# Editing a minibinder against a four helix bundle protein

The target is a four helix bundle protein.

Target sequence: MPAQSFENLVVWQKAHQYVLCIYRITKGFPKDELFALVNQMRRASASITANIAEGFVREGQKDKLHFYNISQGSLEETKNFIILSKDLGYMSKENKTQLLAQACEVGRLLNAYRQGLMKYY

Starting binder sequence: MKIEVINKEYKIYKVEDYEIDVLEVENAYGKISYYVIIEAPEDGELEGVPSSKELSEEELIKIAEEFKKRYEERKKQ

Folding the sequences together gives this model.
Amino acid sequence: MPAQSFENLVVWQKAHQYVLCIYRITKGFPKDELFALVNQMRRASASITANIAEGFVREGQKDKLHFYNISQGSLEETKNFIILSKDLGYMSKENKTQLLAQACEVGRLLNAYRQGLMKYY
Amino acid sequence: MKIEVINKEYKIYKVEDYEIDVLEVENAYGKISYYVIIEAPEDGELEGVPSSKELSEEELIKIAEEFKKRYEERKKQ
């Protein structure tokens, strides 16, 4: 295997930066959202990287694809929360645009990685 | 270094002025993994550390010590 750890996967690295960006932006949300919307957004974003990491250690193509499909679902969940957060007035239009662009990049990388798995397994 | 528990239910801690949030994440088969987020006090620089197991307070302190060392070295340039 060329990668020794999931940390070497470009898709994981980009998803990891997306998680950190969501964490930074949600620090500015109202205090009473900390254990509600903020918690949900952070958990959904961390699920993206967690399932990439889990899929990396799985040996079968079917199992790997299953975890990457779950990562994609979690990614879409974060997009839903980002749209909601902007509409509630918790984040700026600029922050929404930045985060959705990052989500788009992660989604393209997840798809490319899944396609690569299907060709070589 | 010593660890202060800020919120046990949501796993929020502090080591000196560094905030640590431990995110529990359930994967597709119900397995729990963890994502440790560490934030520096002055400029809010963040680092995330994935873990397949729940970390003890001693392990969280060690992660914070290692982050502090790297953070302070970067500030010196």

All structures here are modelled, and computation rather than experiment decides whether an edit strengthens binding, weakens it or leaves it alone.

## The binder's third strand and the loop after it

Q: What does Asp21His, on the binder's third strand, do?

A: Predicted affinity is essentially unchanged. The edit removes a negative charge, but neither version can be placed reliably on the target, so there are no contacts to compare. The starting design remains the reference, the best design so far, on which the next candidate is built.

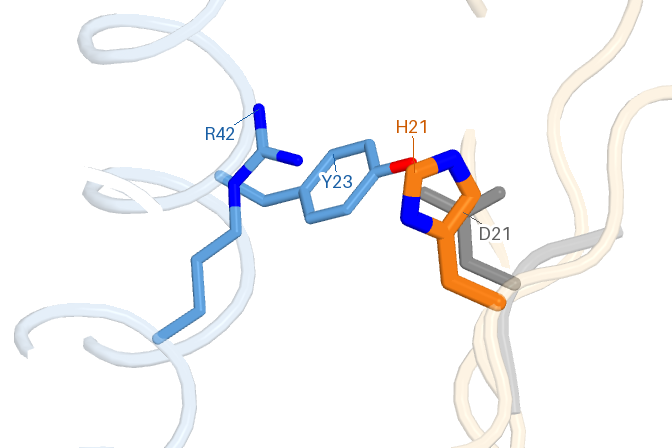
Asp21His is shown with target Tyr23 and Arg42, with the old side chain gray, the new one orange and target residues blue. Only one of the repeated predictions is pictured each time, with dashes for its possible hydrogen bonds; a bond that most other predictions lack is treated as absent in the text.

Q: How does Glu19Ile/Tyr29Lys, in the third strand and the following loop, compare?

A: It leaves predicted affinity about level. An acid becomes hydrophobic and an aromatic residue becomes basic, yet the binder's placement stays uncertain. Neither edit is kept.

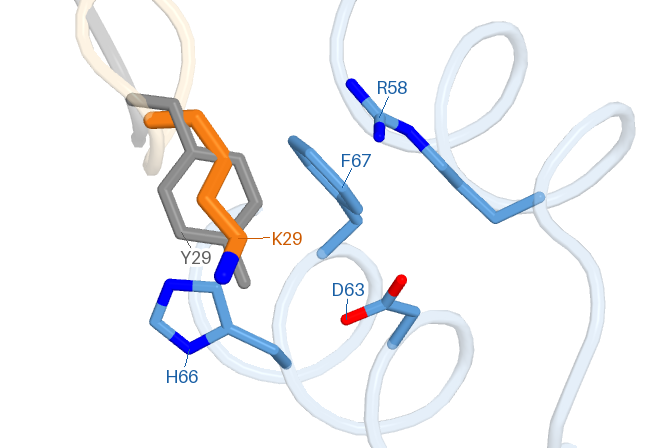
Tyr29Lys is shown with target Arg58, Asp63, His66 and Phe67.

Q: What happens when Asn27Gly removes a side chain from the third strand?

A: Predicted affinity is higher, and this candidate becomes the reference. The binder now takes a defined position, with Gly27 only grazing target Asn51 and Ile70. Since glycine offers so little contact itself, losing the side chain may let its neighbours approach the target.

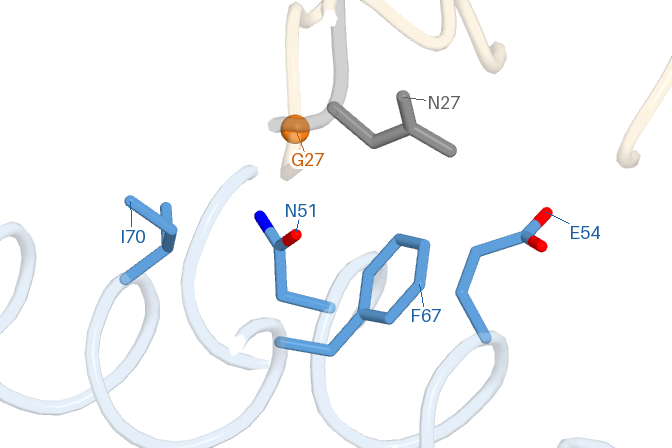
Asn27Gly is shown with target Asn51, Glu54, Phe67 and Ile70.

## The strands across the target's helices

Q: How does Tyr10Val/Ile37Trp, in a loop and the fourth strand, fare?

A: Predicted affinity is far lower. In the reference, binder Tyr10 rests against target Phe35, and binder Ile37 against target Tyr23; the candidate has no dependable placement. Lost aromatic packing at position 10 or excess bulk at 37 could be responsible, and both edits are dropped.

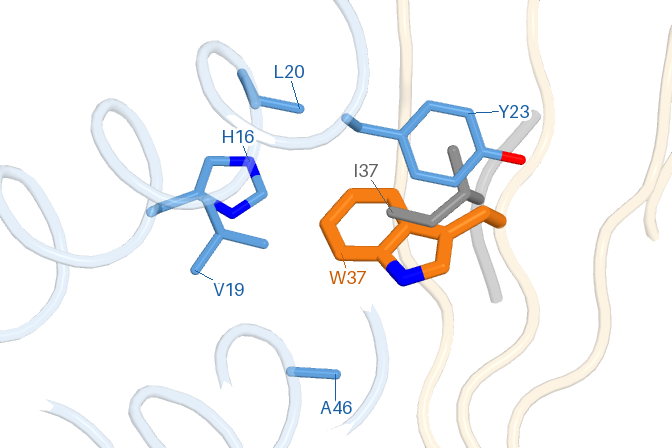
Ile37Trp is shown with target His16, Val19, Leu20, Tyr23 and Ala46.

Q: What about Ala28Phe/Tyr35Phe, on the third and fourth strands?

A: This pair gives much lower predicted affinity and is discarded. Binder Ala28 had nestled against target His66 and Phe67, while binder Tyr35 hydrogen-bonded to target His16 and touched Ala46 and Thr49. With a ring added at one site and a hydroxyl removed at the other, the binding position becomes uncertain, and the two effects cannot be separated.

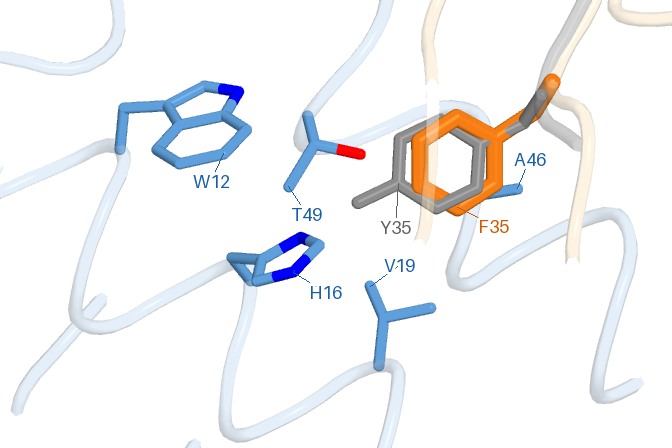
Tyr35Phe is shown with target Trp12, His16, Ala46 and Thr49.

Q: Where does Leu23Val/Ile37Phe, on the same two strands, lead?

A: To higher predicted affinity and a new reference. Binder Ile37 reached only target Tyr23, whereas Phe37 covers Val19, Leu20 and Tyr23, a hydrophobic patch suited to a flat ring. Binder Leu23 lay against target Tyr23 and Arg42; the shorter valine meets Arg43.

Elsewhere, binder Val25 gains contact with target Arg43 and binder Tyr35 adds a hydrogen bond to target Thr49, while binder Lys31 leaves target Glu54. Either edit, or both, may supply the gain.

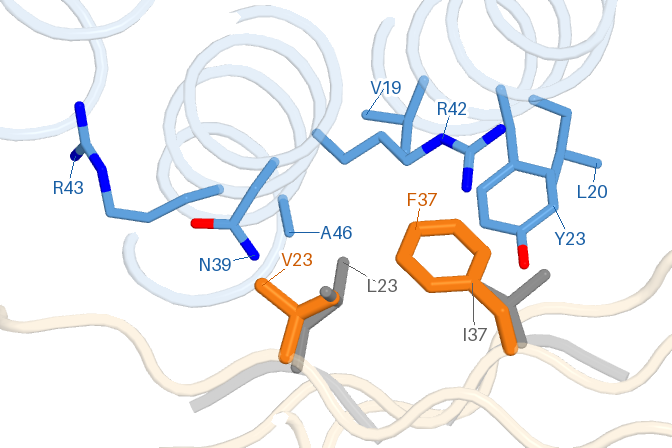
Leu23Val/Ile37Phe is shown with target Val19, Leu20, Tyr23, Arg42 and Arg43.

Q: What is the effect of Val23Glu/Tyr35Leu?

A: Predicted affinity ends up far lower, so the reference stands. Binder Val23 had touched target Arg43, and binder Tyr35 had hydrogen-bonded to target His16 and Thr49, but no reliable arrangement remains. Glutamate near arginine might look attractive, though a charge can be costly where a hydrophobic group was packed. This pair does not show which edit is responsible.

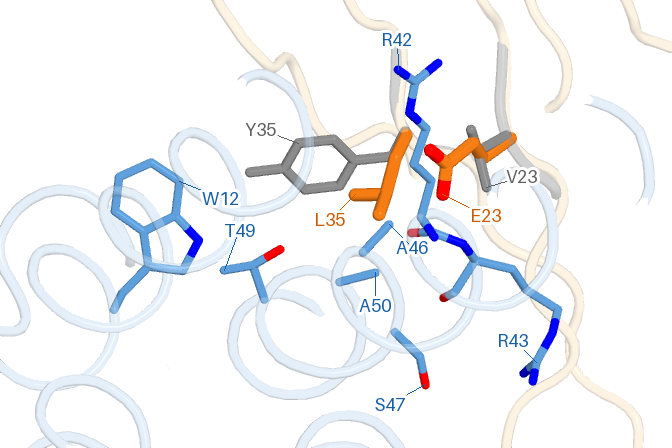
Val23Glu/Tyr35Leu is laid onto the earlier design's pose, with target Arg42, Arg43, Ala46 and Thr49.

Q: And if the pair is Ala28Glu/Tyr35Leu?

A: Again predicted affinity is much lower, and neither edit is kept. The binder loses its defined position, including Ala28's fit against target His66 and Phe67. Glutamate may be too large or polar there. Tyr35Leu appears in this candidate and the previous one, but its partner could explain the loss each time.

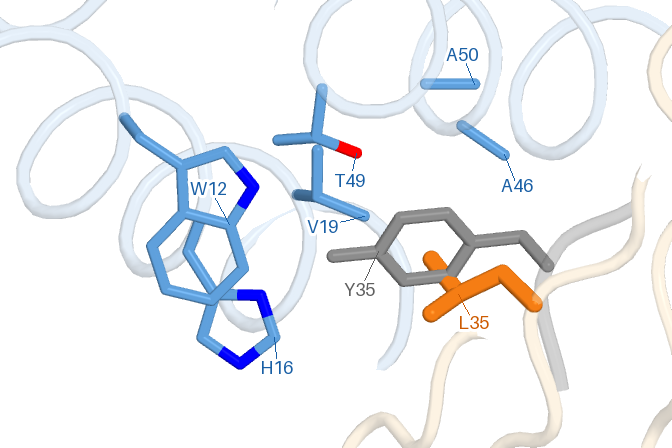
Tyr35Leu is shown with target Trp12, His16, Ala46 and Thr49.

Q: What does Ala28Leu do on its own?

A: It makes predicted affinity far lower and is rejected. Leucine still touches target His66 and Phe67, but binder Tyr29 loses its packing with target Asp63 and its hydrogen bond to His66, and binder Val25 parts from target Arg43. The larger side chain probably props the surfaces apart.

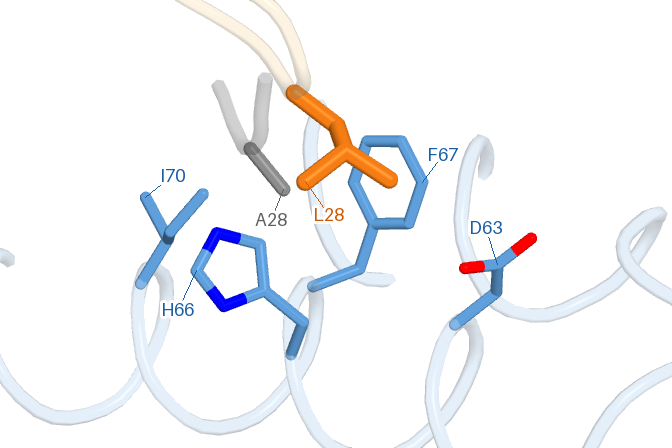
Ala28Leu is shown with target Asp63, His66, Phe67 and Ile70.

## An outlying loop and the central strands

Q: How does the design respond to Pro41Lys, in the loop after the fourth strand?

A: Its predicted affinity is higher, and Lys41 joins the reference. Neither proline nor lysine makes a lasting contact with the target, although binder Ser33 now touches target Glu54. Loop flexibility or charge may matter, but the contacts offer no clear explanation.

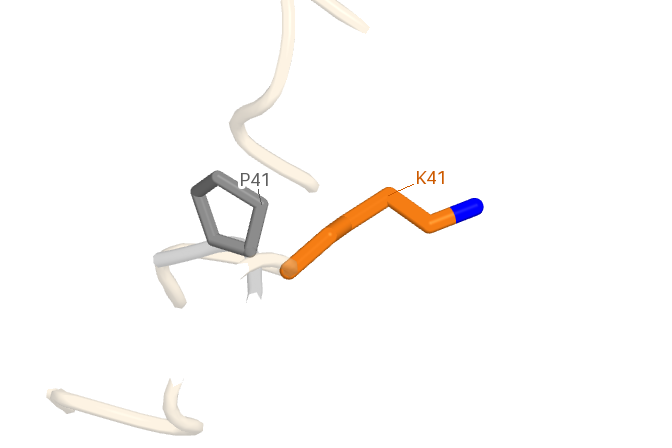
Pro41Lys is shown with no target residue near enough to draw.

Q: What comes of Ala28Pro, back on the third strand?

A: Lower predicted affinity, so alanine stays. Proline keeps the contacts with target His66 and Phe67 and adds Ile70. However, binder Tyr29 stops packing against target Asp63 and Phe67, and binder Ser33 loses target Glu54. Proline's ring or constrained backbone may displace its neighbours.

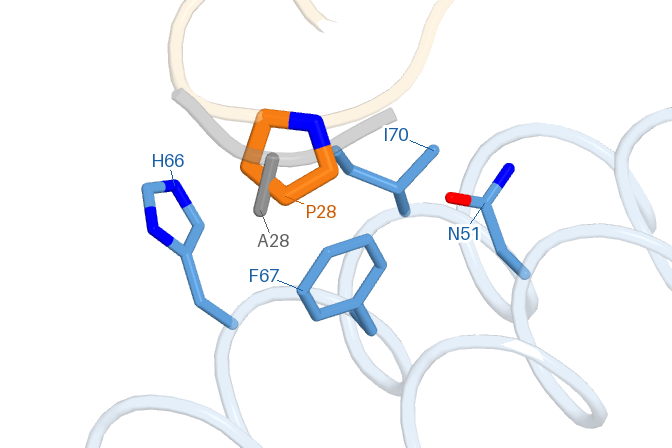
Ala28Pro is shown with target Asn51, His66, Phe67 and Ile70.

Q: What if Val23Leu restores the starting residue at that position?

A: Predicted affinity is lower, and valine is retained. Leucine touches target Arg42 instead of Arg43, while binder Lys31 loses target Phe67 and binder Ser33 loses target Glu54. This isolates a benefit of valine in the current design, perhaps because its compact, branched shape seats the strand better.

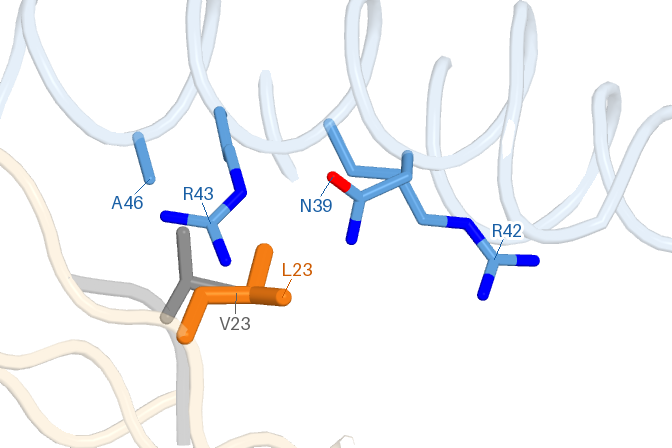
Val23Leu is shown with target Asn39, Arg42, Arg43 and Ala46.

Q: How does Ser33Leu/Tyr35Leu, both on the fourth strand, turn out?

A: The candidate has higher predicted affinity and becomes the reference. Binder Ser33 touched only target Glu54, but Leu33 spans Ala50, Asn51, Glu54 and Phe67. Binder Leu35 keeps contact with target Ala46 while giving up the hydrogen bonds to His16 and Thr49. The backbone of binder Glu26 gains a hydrogen bond to target Asn51, and binder Lys31 leaves target Phe67.

The tyrosine's hydrogen bonds are therefore dispensable in this setting. Broader hydrophobic packing plausibly explains the gain, though neither leucine is tested alone.

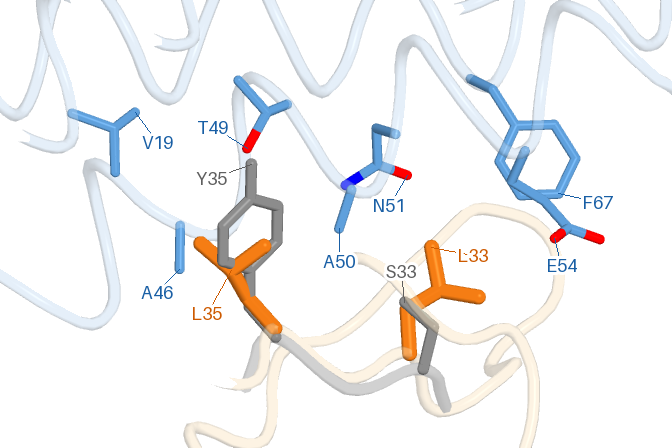
Ser33Leu/Tyr35Leu is shown with target Ala46, Thr49, Ala50, Asn51, Glu54 and Phe67.

## The two flanks of the interface

Q: What does Ala28Pro do in this new setting?

A: Here predicted affinity is far lower, and the edit is dropped. Proline again adds target Ile70 to His66 and Phe67, and the backbone of binder Glu24 gains a hydrogen bond to target Arg43. Yet binder Tyr29 once more loses its packing against target Asp63 and Phe67, suggesting that its fit matters more than the added contacts.

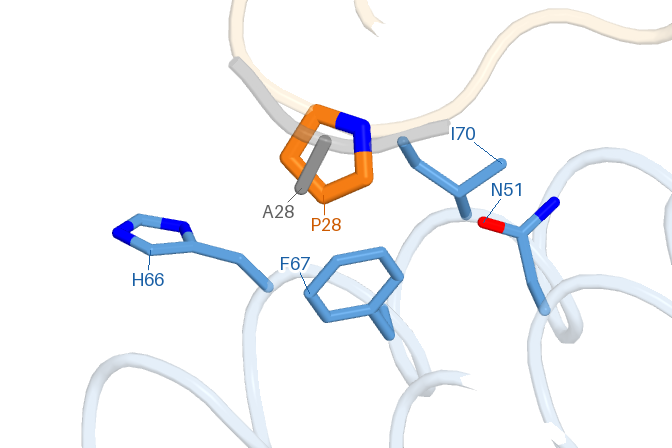
Ala28Pro is shown beside target Asn51, His66, Phe67 and Ile70.

Q: What follows from Glu39Tyr/Leu46Glu, on the fourth and fifth strands?

A: Predicted affinity is much lower, leaving the reference in place. Binder Glu39's salt bridge to target Lys27 gives way to tyrosine packing against target Tyr23 and Lys27. Binder Leu46 had covered target Leu20, Tyr23 and Arg24; glutamate keeps Leu20 and forms a salt bridge with Arg24, but loses Tyr23. The new contacts apparently fail to repay the lost charge pair, the lost hydrophobic cover, or both.

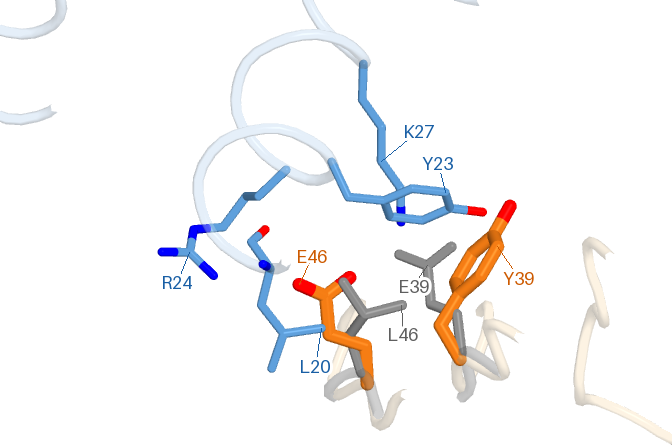
Glu39Tyr/Leu46Glu is shown with target Leu20, Tyr23, Arg24 and Lys27.

Q: How does Gly27Thr/Ala28Tyr, on the third strand, compare with the reference?

A: Its predicted affinity is far lower, and it is set aside. Binder Thr27, like glycine, only brushes the target, while binder Tyr28 touches target His66 and Ile70 instead of His66 and Phe67. Binder Glu19 gains a salt bridge to target Lys27, and binder Tyr29 reaches target Arg58.

Along the strand, however, binder Val23 loses target Ala46, binder Val25 loses target Arg43, and binder Glu26 loses its backbone hydrogen bond to target Asn51. The added bulk seems to shift the strand.

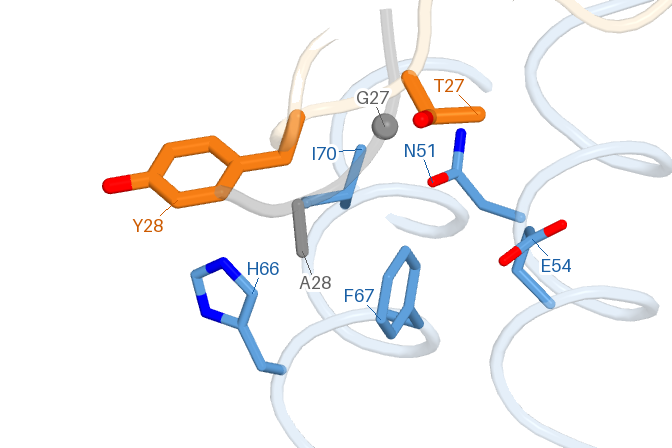
Gly27Thr/Ala28Tyr is shown with target Asn51, Glu54, His66, Phe67 and Ile70.

## The whole interface

The best design carries Leu23Val/Asn27Gly/Ser33Leu/Tyr35Leu/Ile37Phe/Pro41Lys. Its predicted affinity is far higher than the starting design's, and its interface is modelled with confidence.

Final binder sequence: MKIEVINKEYKIYKVEDYEIDVVEVEGAYGKILYLVFIEAKEDGELEGVPSSKELSEEELIKIAEEFKKRYEERKKQ

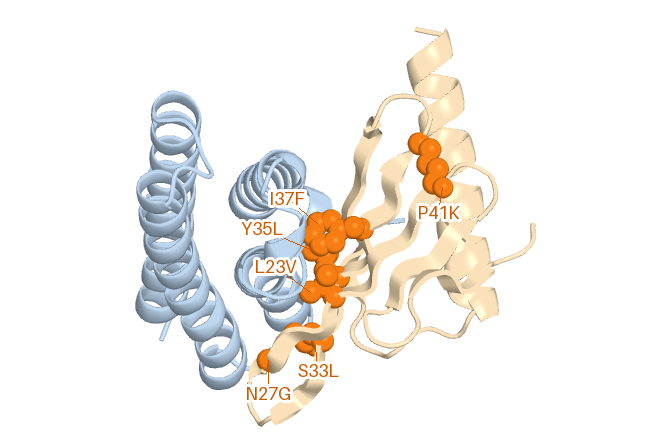
The final complex shows the target in pale blue and the binder in pale orange, with side chains that differ from the start as orange spheres.

The predictions favor a hydrophobic face of strands laid across the target's helices. Binder Val23 and Val25 sit against target Arg43 and Ala46, binder Leu35 meets target Ala46, and binder Leu33 covers target Ala50, Asn51, Glu54 and Phe67. Binder Phe37 and Leu46 share the patch around target Leu20 and Tyr23. Further packing comes from binder Tyr10 on target Phe35, and binder Pro50 on target Phe6 and Ala53.

Polar contacts complete the modelled site. Binder Asp21, Lys31 and Glu39 form salt bridges with target Arg42, Glu54 and Lys27, respectively, and the backbone of binder Glu26 hydrogen-bonds to target Asn51.

Near target His66 and Phe67, the predictions favor small binder residues, glycine at 27 and alanine at 28, with Tyr29 seated beside them. They disfavor larger residues or proline at 28, and leucine at 23. Less certainly, because the edits came in pairs, they argue against glutamate at 23 or 46, tryptophan at 37, and giving up Tyr10 or Glu39.